Researcher: The target is a lytic transglycosylase from Erythrobacteraceae: MPITLSTALAALLLAPSAVPPEDAPAPITDLAQLPITEATAPRCAIAFAIVSQWQQEGDPRGQGWPDMQTGGAREFFVQAMAALMDAQRLDRSALLGVVARESERLQADGDDRIGAMMPACLSIKQAAGL

The starting binder is this nanobody: QVQLVESGGGLVQAGGSLRLSCTASGRTSGITNMAWFRQAPGKEREFLATVAWSSGATYYMDSVKGRFTISRDKGKNTVYLQMDSLKPEDTAVYYCTAIEGIFFGRLYWGQGTQVTVSS

Structure prediction before any mutation:
């Protein structure tokens, strides 16, 4: 299955529910609430999903990037989302909201933001062995 | 502001090699990656390779993997692209980029350097 926002969301719905610990801070609702070091992998994963969607739709903005259906981008997305859920104690509904909000934000500024992110994100994926 | 100056382009016969250099100056402490792109006449600009500035981790597009090597010298604020086994299809203007931050930073472009590969 190609990684897209639709298929990535379906995979997240298969993840087990998590119950936050009683004495923890309220779960985040937005990646902007996190330090950049904690937000980097989830944002890269979302950027890959957006590029994958462009490639599937034949959108020119997907041209010139690696094929997101190969090379481990789906595995990177799953690992990044699972780590985010675990670290931030998000249930599936909360995670879907965070992903949707960030996806909207990354696409609000047009092509420049995704294109500017991709070289760094690709090097991060490669360094993770994916 | 980050300024990028590419050098090393030129005319080369098919099968030959060239080494491109790109030196960053200005406020370079925020650079997280440097990268190379190219644009052939009438085509969209395409990403080729990147190197993470701190770790040295690299990524290559399949079209150049095995023929091109990206590297950096942090002490000189310089990124290199060693291009081997050049083909006429590699003819393009090659652009260096520096990436500040990852999401809300900036992408800086050099002026480009012409590479022409004759058959």
């Amino acid at each position: 299955m190609p990684i897209t926002l639709s298929t990535a969301l379906a995979a997240l719905l298969l993840a087990p529910s998590a119950v936050p610990p009683e004495d923890a801070p309220a779960p985040i609702t937005d990646l902007a609430q996190l330090p950049i070091t904690e937000a980097t992998a989830p944002r890269c994963a979302i950027a890959f999903a957006i590029v994958s969607q462009w490639q599937q739709e034949g959108d020119p903005r997907g041209q010139g990037w690696p094929d997101m259906q190969t090379g481990g981008a789906r595995e990177f997305f799953v690992q990044a989302m699972a780590a985010l859920m675990d670290a931030q104690r998000l249930d599936r509904s909360a995670l879907l909201g965070v992903v949707a909000r960030e996806s909207e934000r990354l696409q609000a500024d047009g092509d420049d933001r995704i294109g500017a992110m991709m070289p760094a994100c690709l090097s991060i994926k490669q360094a993770a062995g994916l | 502001q980050v300024q990028l100056v590419e050098s090393g382009g030129g005319l080369v016969q098919a099968g030959g090699s060239l080494r491109l250099s790109c030196t960053a100056s200005g406020r370079t402490s925020g650079i997280t990656n440097m990268a190379w792109f190219r644009q052939a006449p009438g085509k969209e600009r395409e990403f080729l390779a990147t190197v993470a500035w701190s770790s040295g981790a690299t990524y290559y597009m399949d079209s150049v993997k095995g023929r091109f090597t990206i590297s950096r010298d942090k002490g000189k604020n310089t990124v290199y692209l060693q291009m081997d086994s050049l083909k006429p299809e590699d003819t393009a203007v090659y652009y260096c980029t520096a990436i500040e931050g990852i999401f809300f930073g900036r992408l800086y472009w050099g002026q480009g350097t012409q590479v022409t590969v004759s058959s």

Where do they meet?

Modeller: At a mostly helical site. Numbering is sequential along each chain, with no antibody scheme. The binder's framework residues Phe37, Phe47 and Met61 gather around target loop residue Trp65. CDR1 and CDR2 meet the target helix bearing Pro119, Ala120, Leu122 and Ser123, while CDR3 reaches target Thr40, Arg43, Arg113 and Ala116. All the structures and binding outcomes here are computed, and none is measured.

Researcher: Take the best design so far as the reference each time. Is the interaction likely to be reinforced by Y59L/F103W?

Modeller: No, likely undermined severely. In the reference, binder Tyr59 rests against target Pro66 and Leu122, and binder Phe103 against target Thr40, Arg43, Cys44 and Met117. Removing one ring and enlarging the other may spoil the fit, but the mutant cannot be placed reliably, and neither mutation can be singled out.

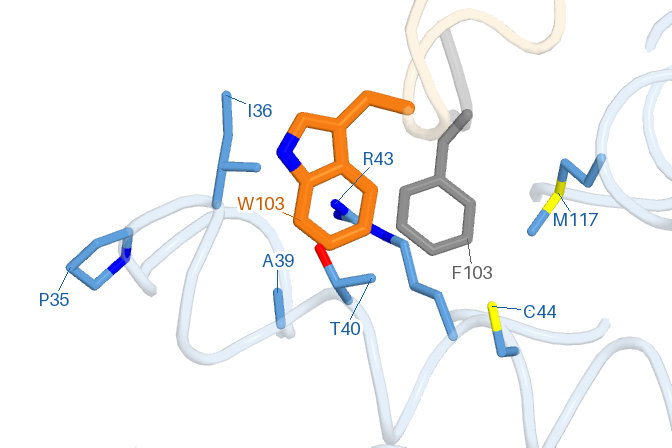
F103W, with the old side chain gray, the new one orange, and target residues including Thr40, Arg43 and Met117 blue. Only one of the repeated predictions is pictured each time, with dashes for its possible hydrogen bonds; the discussion ignores those that don't recur across predictions.

Researcher: What is your best estimate of whether L107D strengthens, weakens or preserves binding?

Modeller: Strengthens it greatly, by this estimate, so this mutant becomes the reference. At this CDR3 position aspartate touches target Ala116, just as leucine does, and binder Ala35 gains contact with target Pro119. A shorter, polar side chain may let the binder settle closer, though the contacts hardly explain so large a gain.

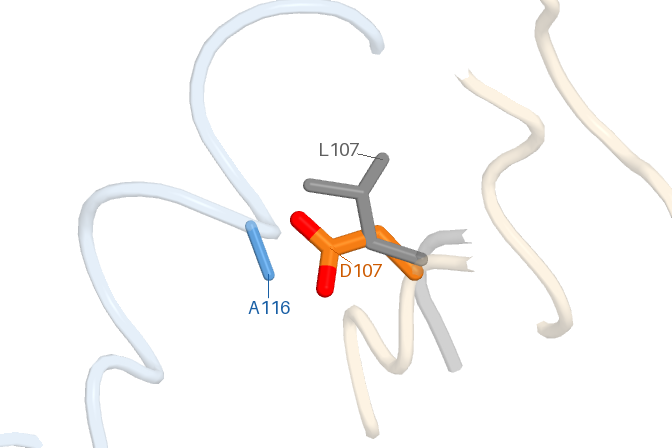
L107D beside target Ala116.

Researcher: Is predicted binding diminished in the T58R/G105N mutant?

Modeller: Yes, sharply diminished in the model. Binder position 58 only grazes target Gln126 with either side chain, and binder position 105 trades a faint contact with target Arg113 for one with Ala116. Such small differences leave the loss unexplained.

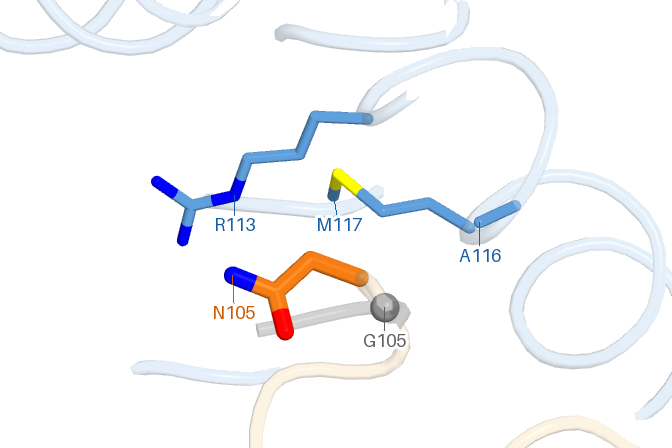
G105N near target Arg113, Ala116 and Met117.

Researcher: Does G105E bring about stronger predicted binding than the reference?

Modeller: No, binding is predicted to weaken. Like glycine, the glutamate merely brushes target Arg113, forming no salt bridge. Binder Phe104 picks up target Thr40, Met117 and Ala120, while binder Phe103 loses Thr40. Both mutants that replace Gly105 fare worse, so CDR3 may depend on its small size or backbone freedom.

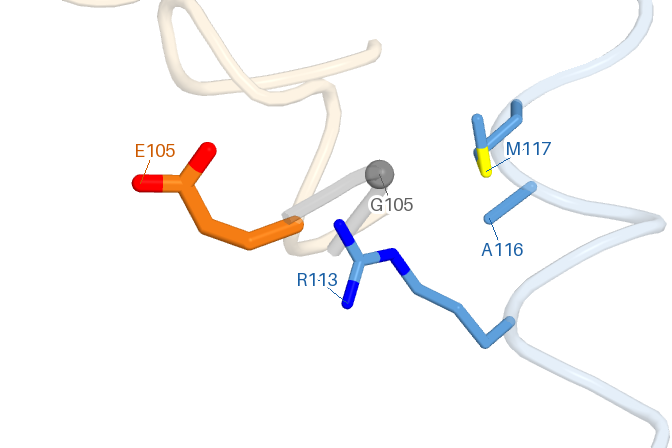
G105E with target Arg113, Ala116 and Met117.

Researcher: I'm worried A52G/I102L/D107Y might wreck binding. Should I be?

Modeller: Yes, binding is predicted to worsen greatly. In the reference, binder Ala52 skims target Ser123, binder Ile102 meets target Ile36, and binder Asp107 meets target Ala116. No dependable arrangement emerges for the mutant. Bulky tyrosine may undo the benefit of Asp107, but the other mutations could also be responsible.

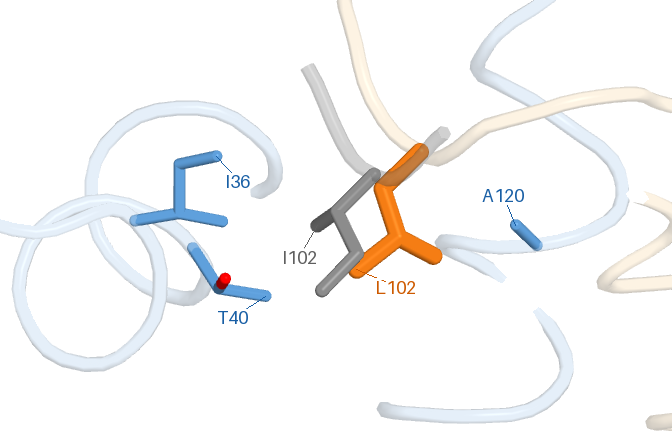
I102L near target Ile36, Thr40 and Ala120.

Researcher: What's the verdict on Y59S?

Modeller: Unfavourable, with much weaker predicted binding. Binder Tyr59 spans target Pro66, Leu122 and Gln126, whereas serine keeps only Leu122, and the binder shifts on the target. The ring probably bridges the target's loop and helix, a distance serine is too short to cover.

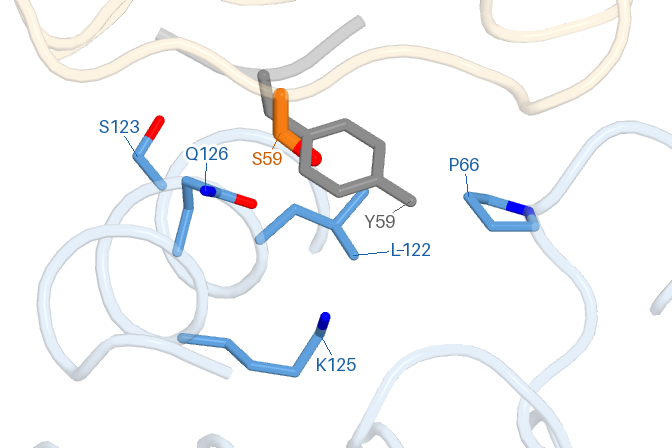
Y59S among target residues including Pro66, Leu122 and Gln126.

Researcher: Is the interaction likely to be reinforced by I102A/F103V/F104P?

Modeller: Yes, likely reinforced, and all three join L107D in the reference. Binder Ala102 keeps the contact with target Ile36. Binder Val103 retains target Thr40 and exchanges Arg43 for Met117. Where binder Phe104 only brushes target Arg113, proline sits against Leu106, Arg113 and Met117. Compact side chains and a stiffer loop may fit this largely nonpolar patch better, though the credit belongs to the set.

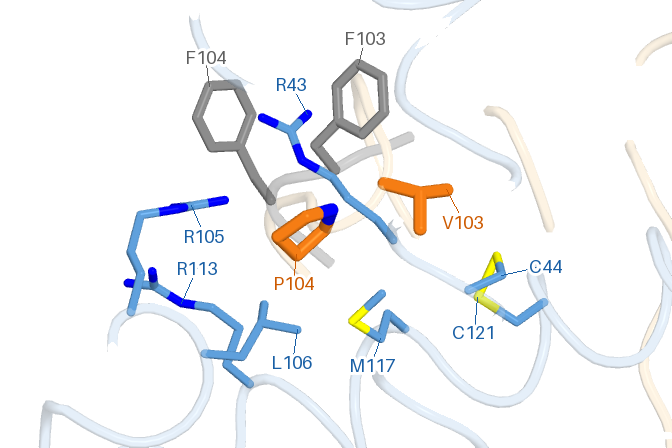
F103V and F104P with target residues including Arg43, Leu106, Arg113 and Met117.

Researcher: Would you estimate that Y59F/D107S strengthens, weakens or preserves binding?

Modeller: Roughly preserves it, by this estimate, and the reference stays. Binder Phe59 covers target Pro66, Leu122 and Gln126 as tyrosine does, binder Ser107 keeps target Ala116, and binder Val103 adds target Cys121. Unless the mutations offset each other, neither the tyrosine's hydroxyl nor the aspartate's charge seems essential.

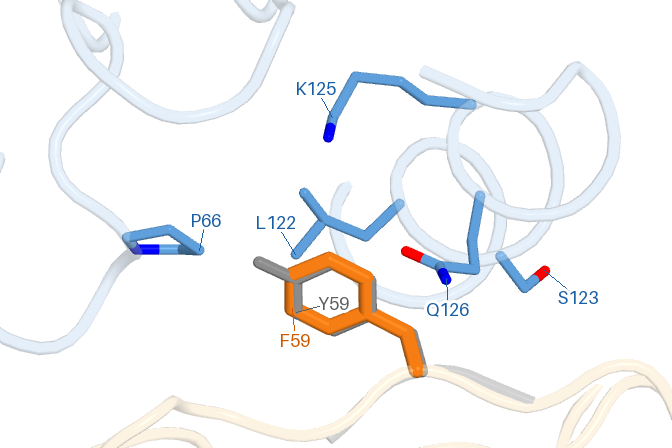
Y59F facing target Pro66, Leu122 and Gln126.

Researcher: Is predicted binding diminished in the N33V/Y59I mutant?

Modeller: Yes, the prediction has it diminished. Binder Asn33 touches target Ala120 and hydrogen-bonds to Ser123; valine touches Pro119 and Ala120 but cannot make that bond. Binder Ile59 loses target Pro66. The framework gains contacts with target Pro60 and Gly64, including a backbone hydrogen bond, yet binder Thr50 leaves target Pro119 and binder Pro104 leaves target Arg113 and Met117. The gains apparently fail to cover the losses.

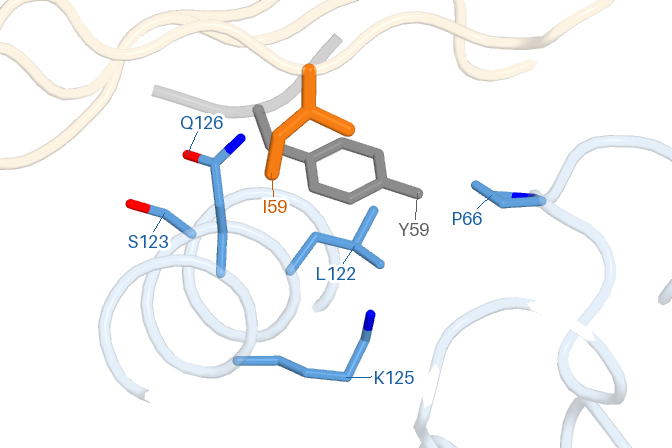
Y59I near target Pro66, Leu122 and Gln126.

Researcher: Does S55M/I99L bring about stronger predicted binding than the reference?

Modeller: Yes, stronger binding is predicted, and both mutations are carried forward. Binder position 55 has no lasting contact with the target as serine or methionine. Binder Ile99 lies against target Pro119, while leucine only grazes Ala116 and Ala120. The contacts explain neither the gain nor which mutation supplies it.

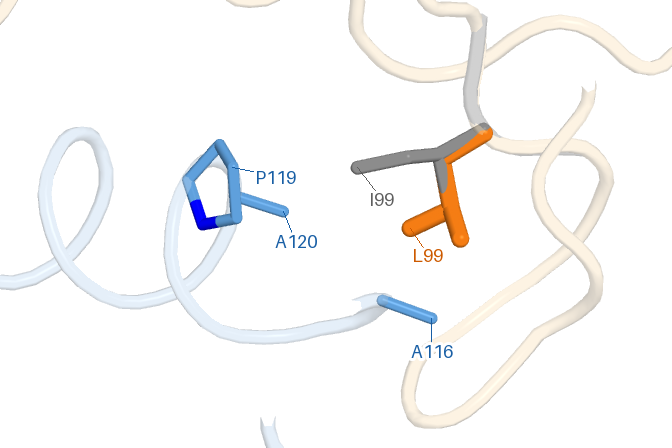
I99L with target Ala116, Pro119 and Ala120.

Researcher: Should I worry that N33Y might wreck binding?

Modeller: Yes, binding is predicted to worsen. Binder Asn33 now simply rests on target Ala120. Tyrosine adds target Ser123, and other contacts appear, including a hydrogen bond from the backbone of binder Thr58 to target Gln126. However, binder Tyr59, Ala102 and Val103 lose target Pro66, Ile36 and Thr40, respectively. The large ring may nudge the binder away from contacts that matter more.

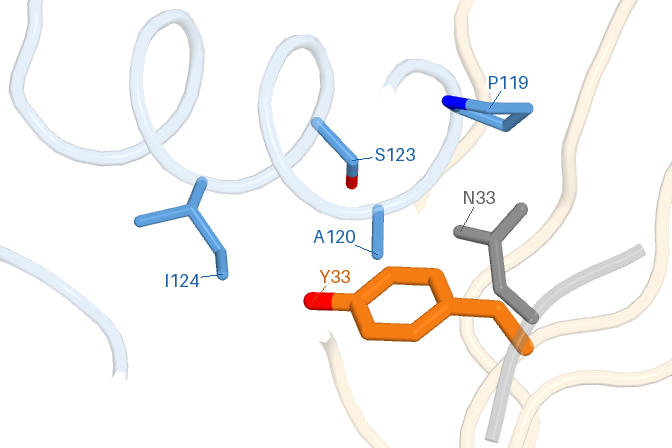
N33Y beside target Pro119, Ala120, Ser123 and Ile124.

Researcher: What's the verdict on T50L/Y59R/L99F?

Modeller: Unfavourable, with far weaker predicted binding. The reference has binder Thr50 on target Pro119, binder Leu99 near target Ala116 and Ala120, and binder Tyr59 across target Pro66, Leu122 and Gln126. The mutant has no trustworthy placement, so crowding against the helix and swapping the ring for a flexible, charged chain are only possible causes.

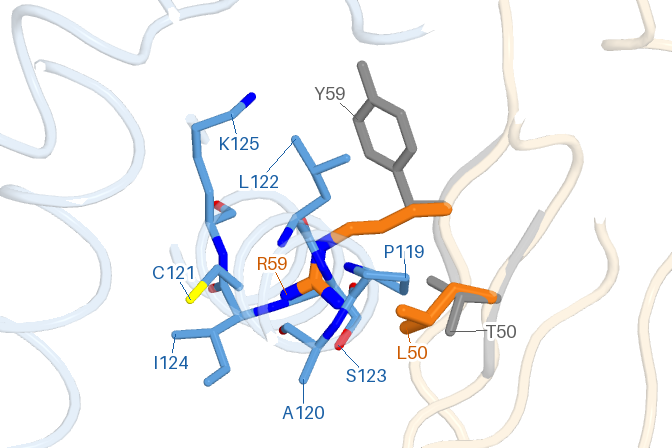
Y59R and T50L, laid onto the reference's pose, near target Pro119, Leu122 and Lys125.

Researcher: Is the interaction likely to be reinforced by L99F/P104E?

Modeller: No, likely undermined. Binder Phe99 presses on target Ala116 and Pro119, where leucine makes only light contact with the helix. Binder Glu104 replaces proline's packing against target Leu106 and Met117 with a salt bridge to Arg43 and a backbone hydrogen bond to Arg113. Meanwhile binder Ala35, Ala102 and Asp107 lose target Pro119, Ile36 and Ala116, respectively. The new polar bonds seem not to repay the lost packing.

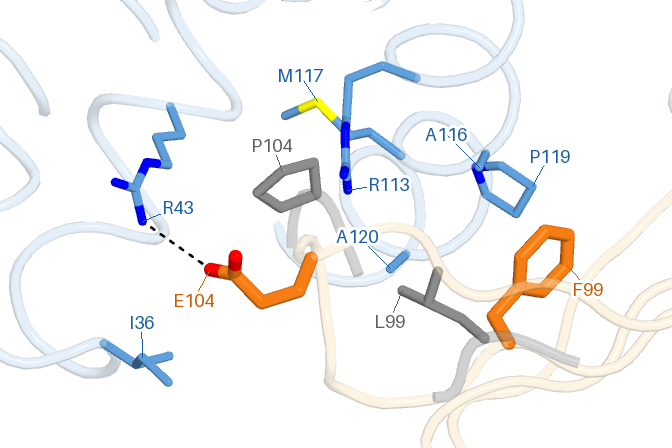
P104E and L99F with target residues including Arg43, Arg113, Ala116 and Pro119.

Researcher: What is your best estimate for A35V/P104L/D107W: does it strengthen, weaken or preserve binding?

Modeller: Weakens it greatly, by this estimate. In the reference, binder Ala35 meets target Pro119, binder Pro104 meets target Leu106 and Met117, and binder Asp107 meets target Ala116. Each mutation adds bulk at an existing contact, so crowding is plausible, but there is no reliable mutant complex to confirm it.

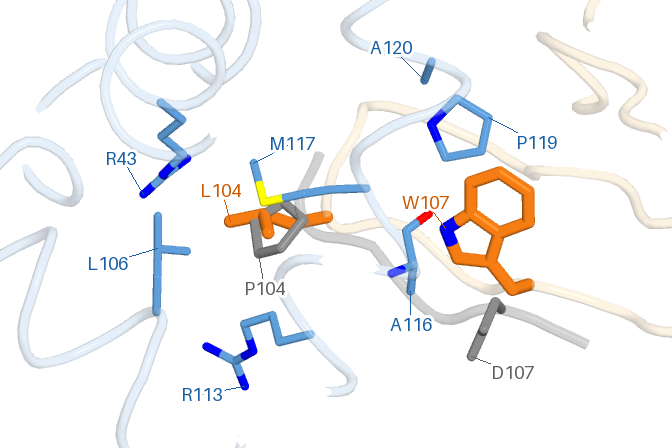
P104L and D107W near target Leu106, Arg113, Ala116 and Met117.

Researcher: Is predicted binding diminished in the L99G mutant?

Modeller: Yes, diminished as modelled. Glycine gives up leucine's light touch on target Ala116 and Ala120. Binder Val103 also leaves target Thr40 and Cys44 and takes over target Ile36 from binder Ala102. Leu99 may therefore help shape the binder's CDR3 despite making little contact itself.

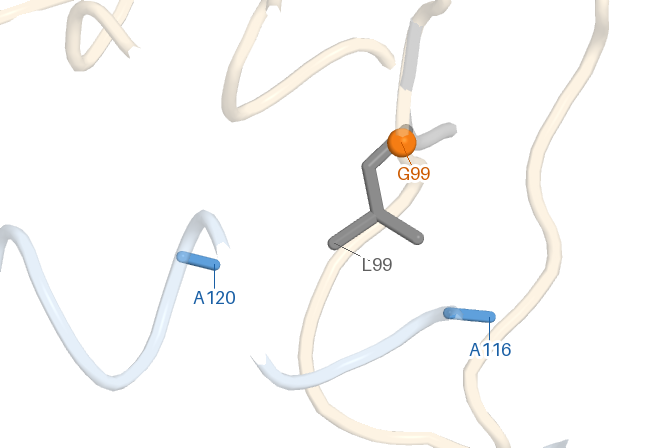
L99G beside target Ala116 and Ala120.

Researcher: Does Y59A/P104K/D107G bring about stronger predicted binding than the reference?

Modeller: No, predicted binding weakens drastically, and no convincing complex emerges. The mutations remove the ring lying across target Pro66, Leu122 and Gln126, the proline against target Leu106 and Met117, and the side chain on target Ala116. Lysine might also be repelled by target Arg43 and Arg113, but these effects cannot be separated.

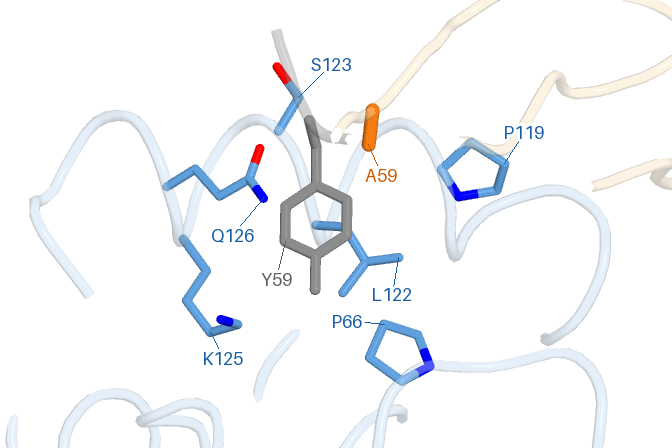
Y59A with target residues including Pro66, Leu122 and Gln126.

Researcher: I'm worried A102E might wreck binding. Should I be?

Modeller: No, it is predicted to leave binding about the same, and the reference keeps alanine. Either side chain touches target Ile36. Glutamate may make that contact through the carbons near its backbone while its charge faces water.

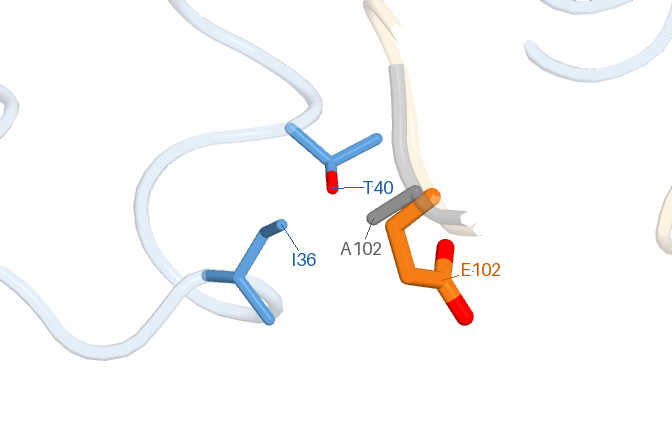
A102E near target Ile36 and Thr40.

Researcher: Which design comes out best overall?

Modeller: The one carrying S55M/I99L/I102A/F103V/F104P/L107D. It is predicted to bind far better than the starting nanobody, with a confidently modelled interface: QVQLVESGGGLVQAGGSLRLSCTASGRTSGITNMAWFRQAPGKEREFLATVAWSMGATYYMDSVKGRFTISRDKGKNTVYLQMDSLKPEDTAVYYCTALEGAVPGRDYWGQGTQVTVSS

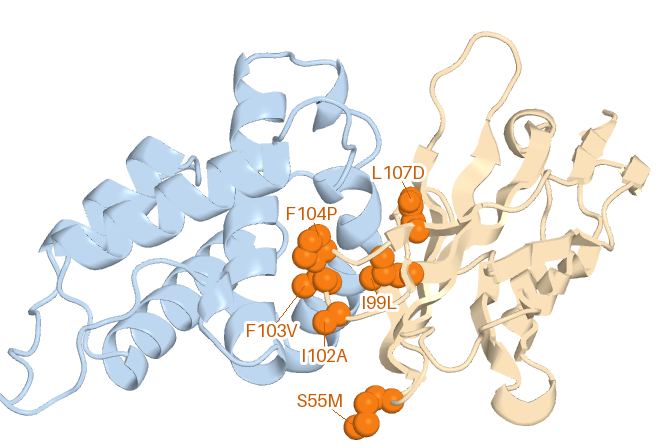
The whole final complex, with the target pale blue, the binder pale orange, and side chains that differ from the start as orange spheres.

Researcher: So what does this target want from a binder?

Modeller: Around target Trp65, Pro66 and Leu122, the predictions favour broad nonpolar cover. Binder Phe37, Phe47 and Met61 supply some, though no mutant tests them. Binder position 59 favours an aromatic ring, with phenylalanine apparently able to stand in for tyrosine. Serine alone is very costly there, and leucine, isoleucine, arginine and alanine appear only in losing combinations.

Against target Ala116, Pro119 and Ala120, the favoured design has modest side chains: binder Asn33, Ala35, Thr50 and Asp107. The clearest predicted gain from a single mutation comes from a short polar residue at 107, where serine also seems acceptable. For target Ile36, Thr40, Leu106 and Met117, the predictions favour the binder's compact Ala102, Val103 and Pro104 as a group, with room for glutamate at 102.

They also favour keeping binder Leu99 and Gly105, however slight their contacts. They argue against tyrosine at 33 and, less certainly because the mutations come together, against extra bulk at 35, 50 or 107 and against trading the packing of Pro104 for a charge.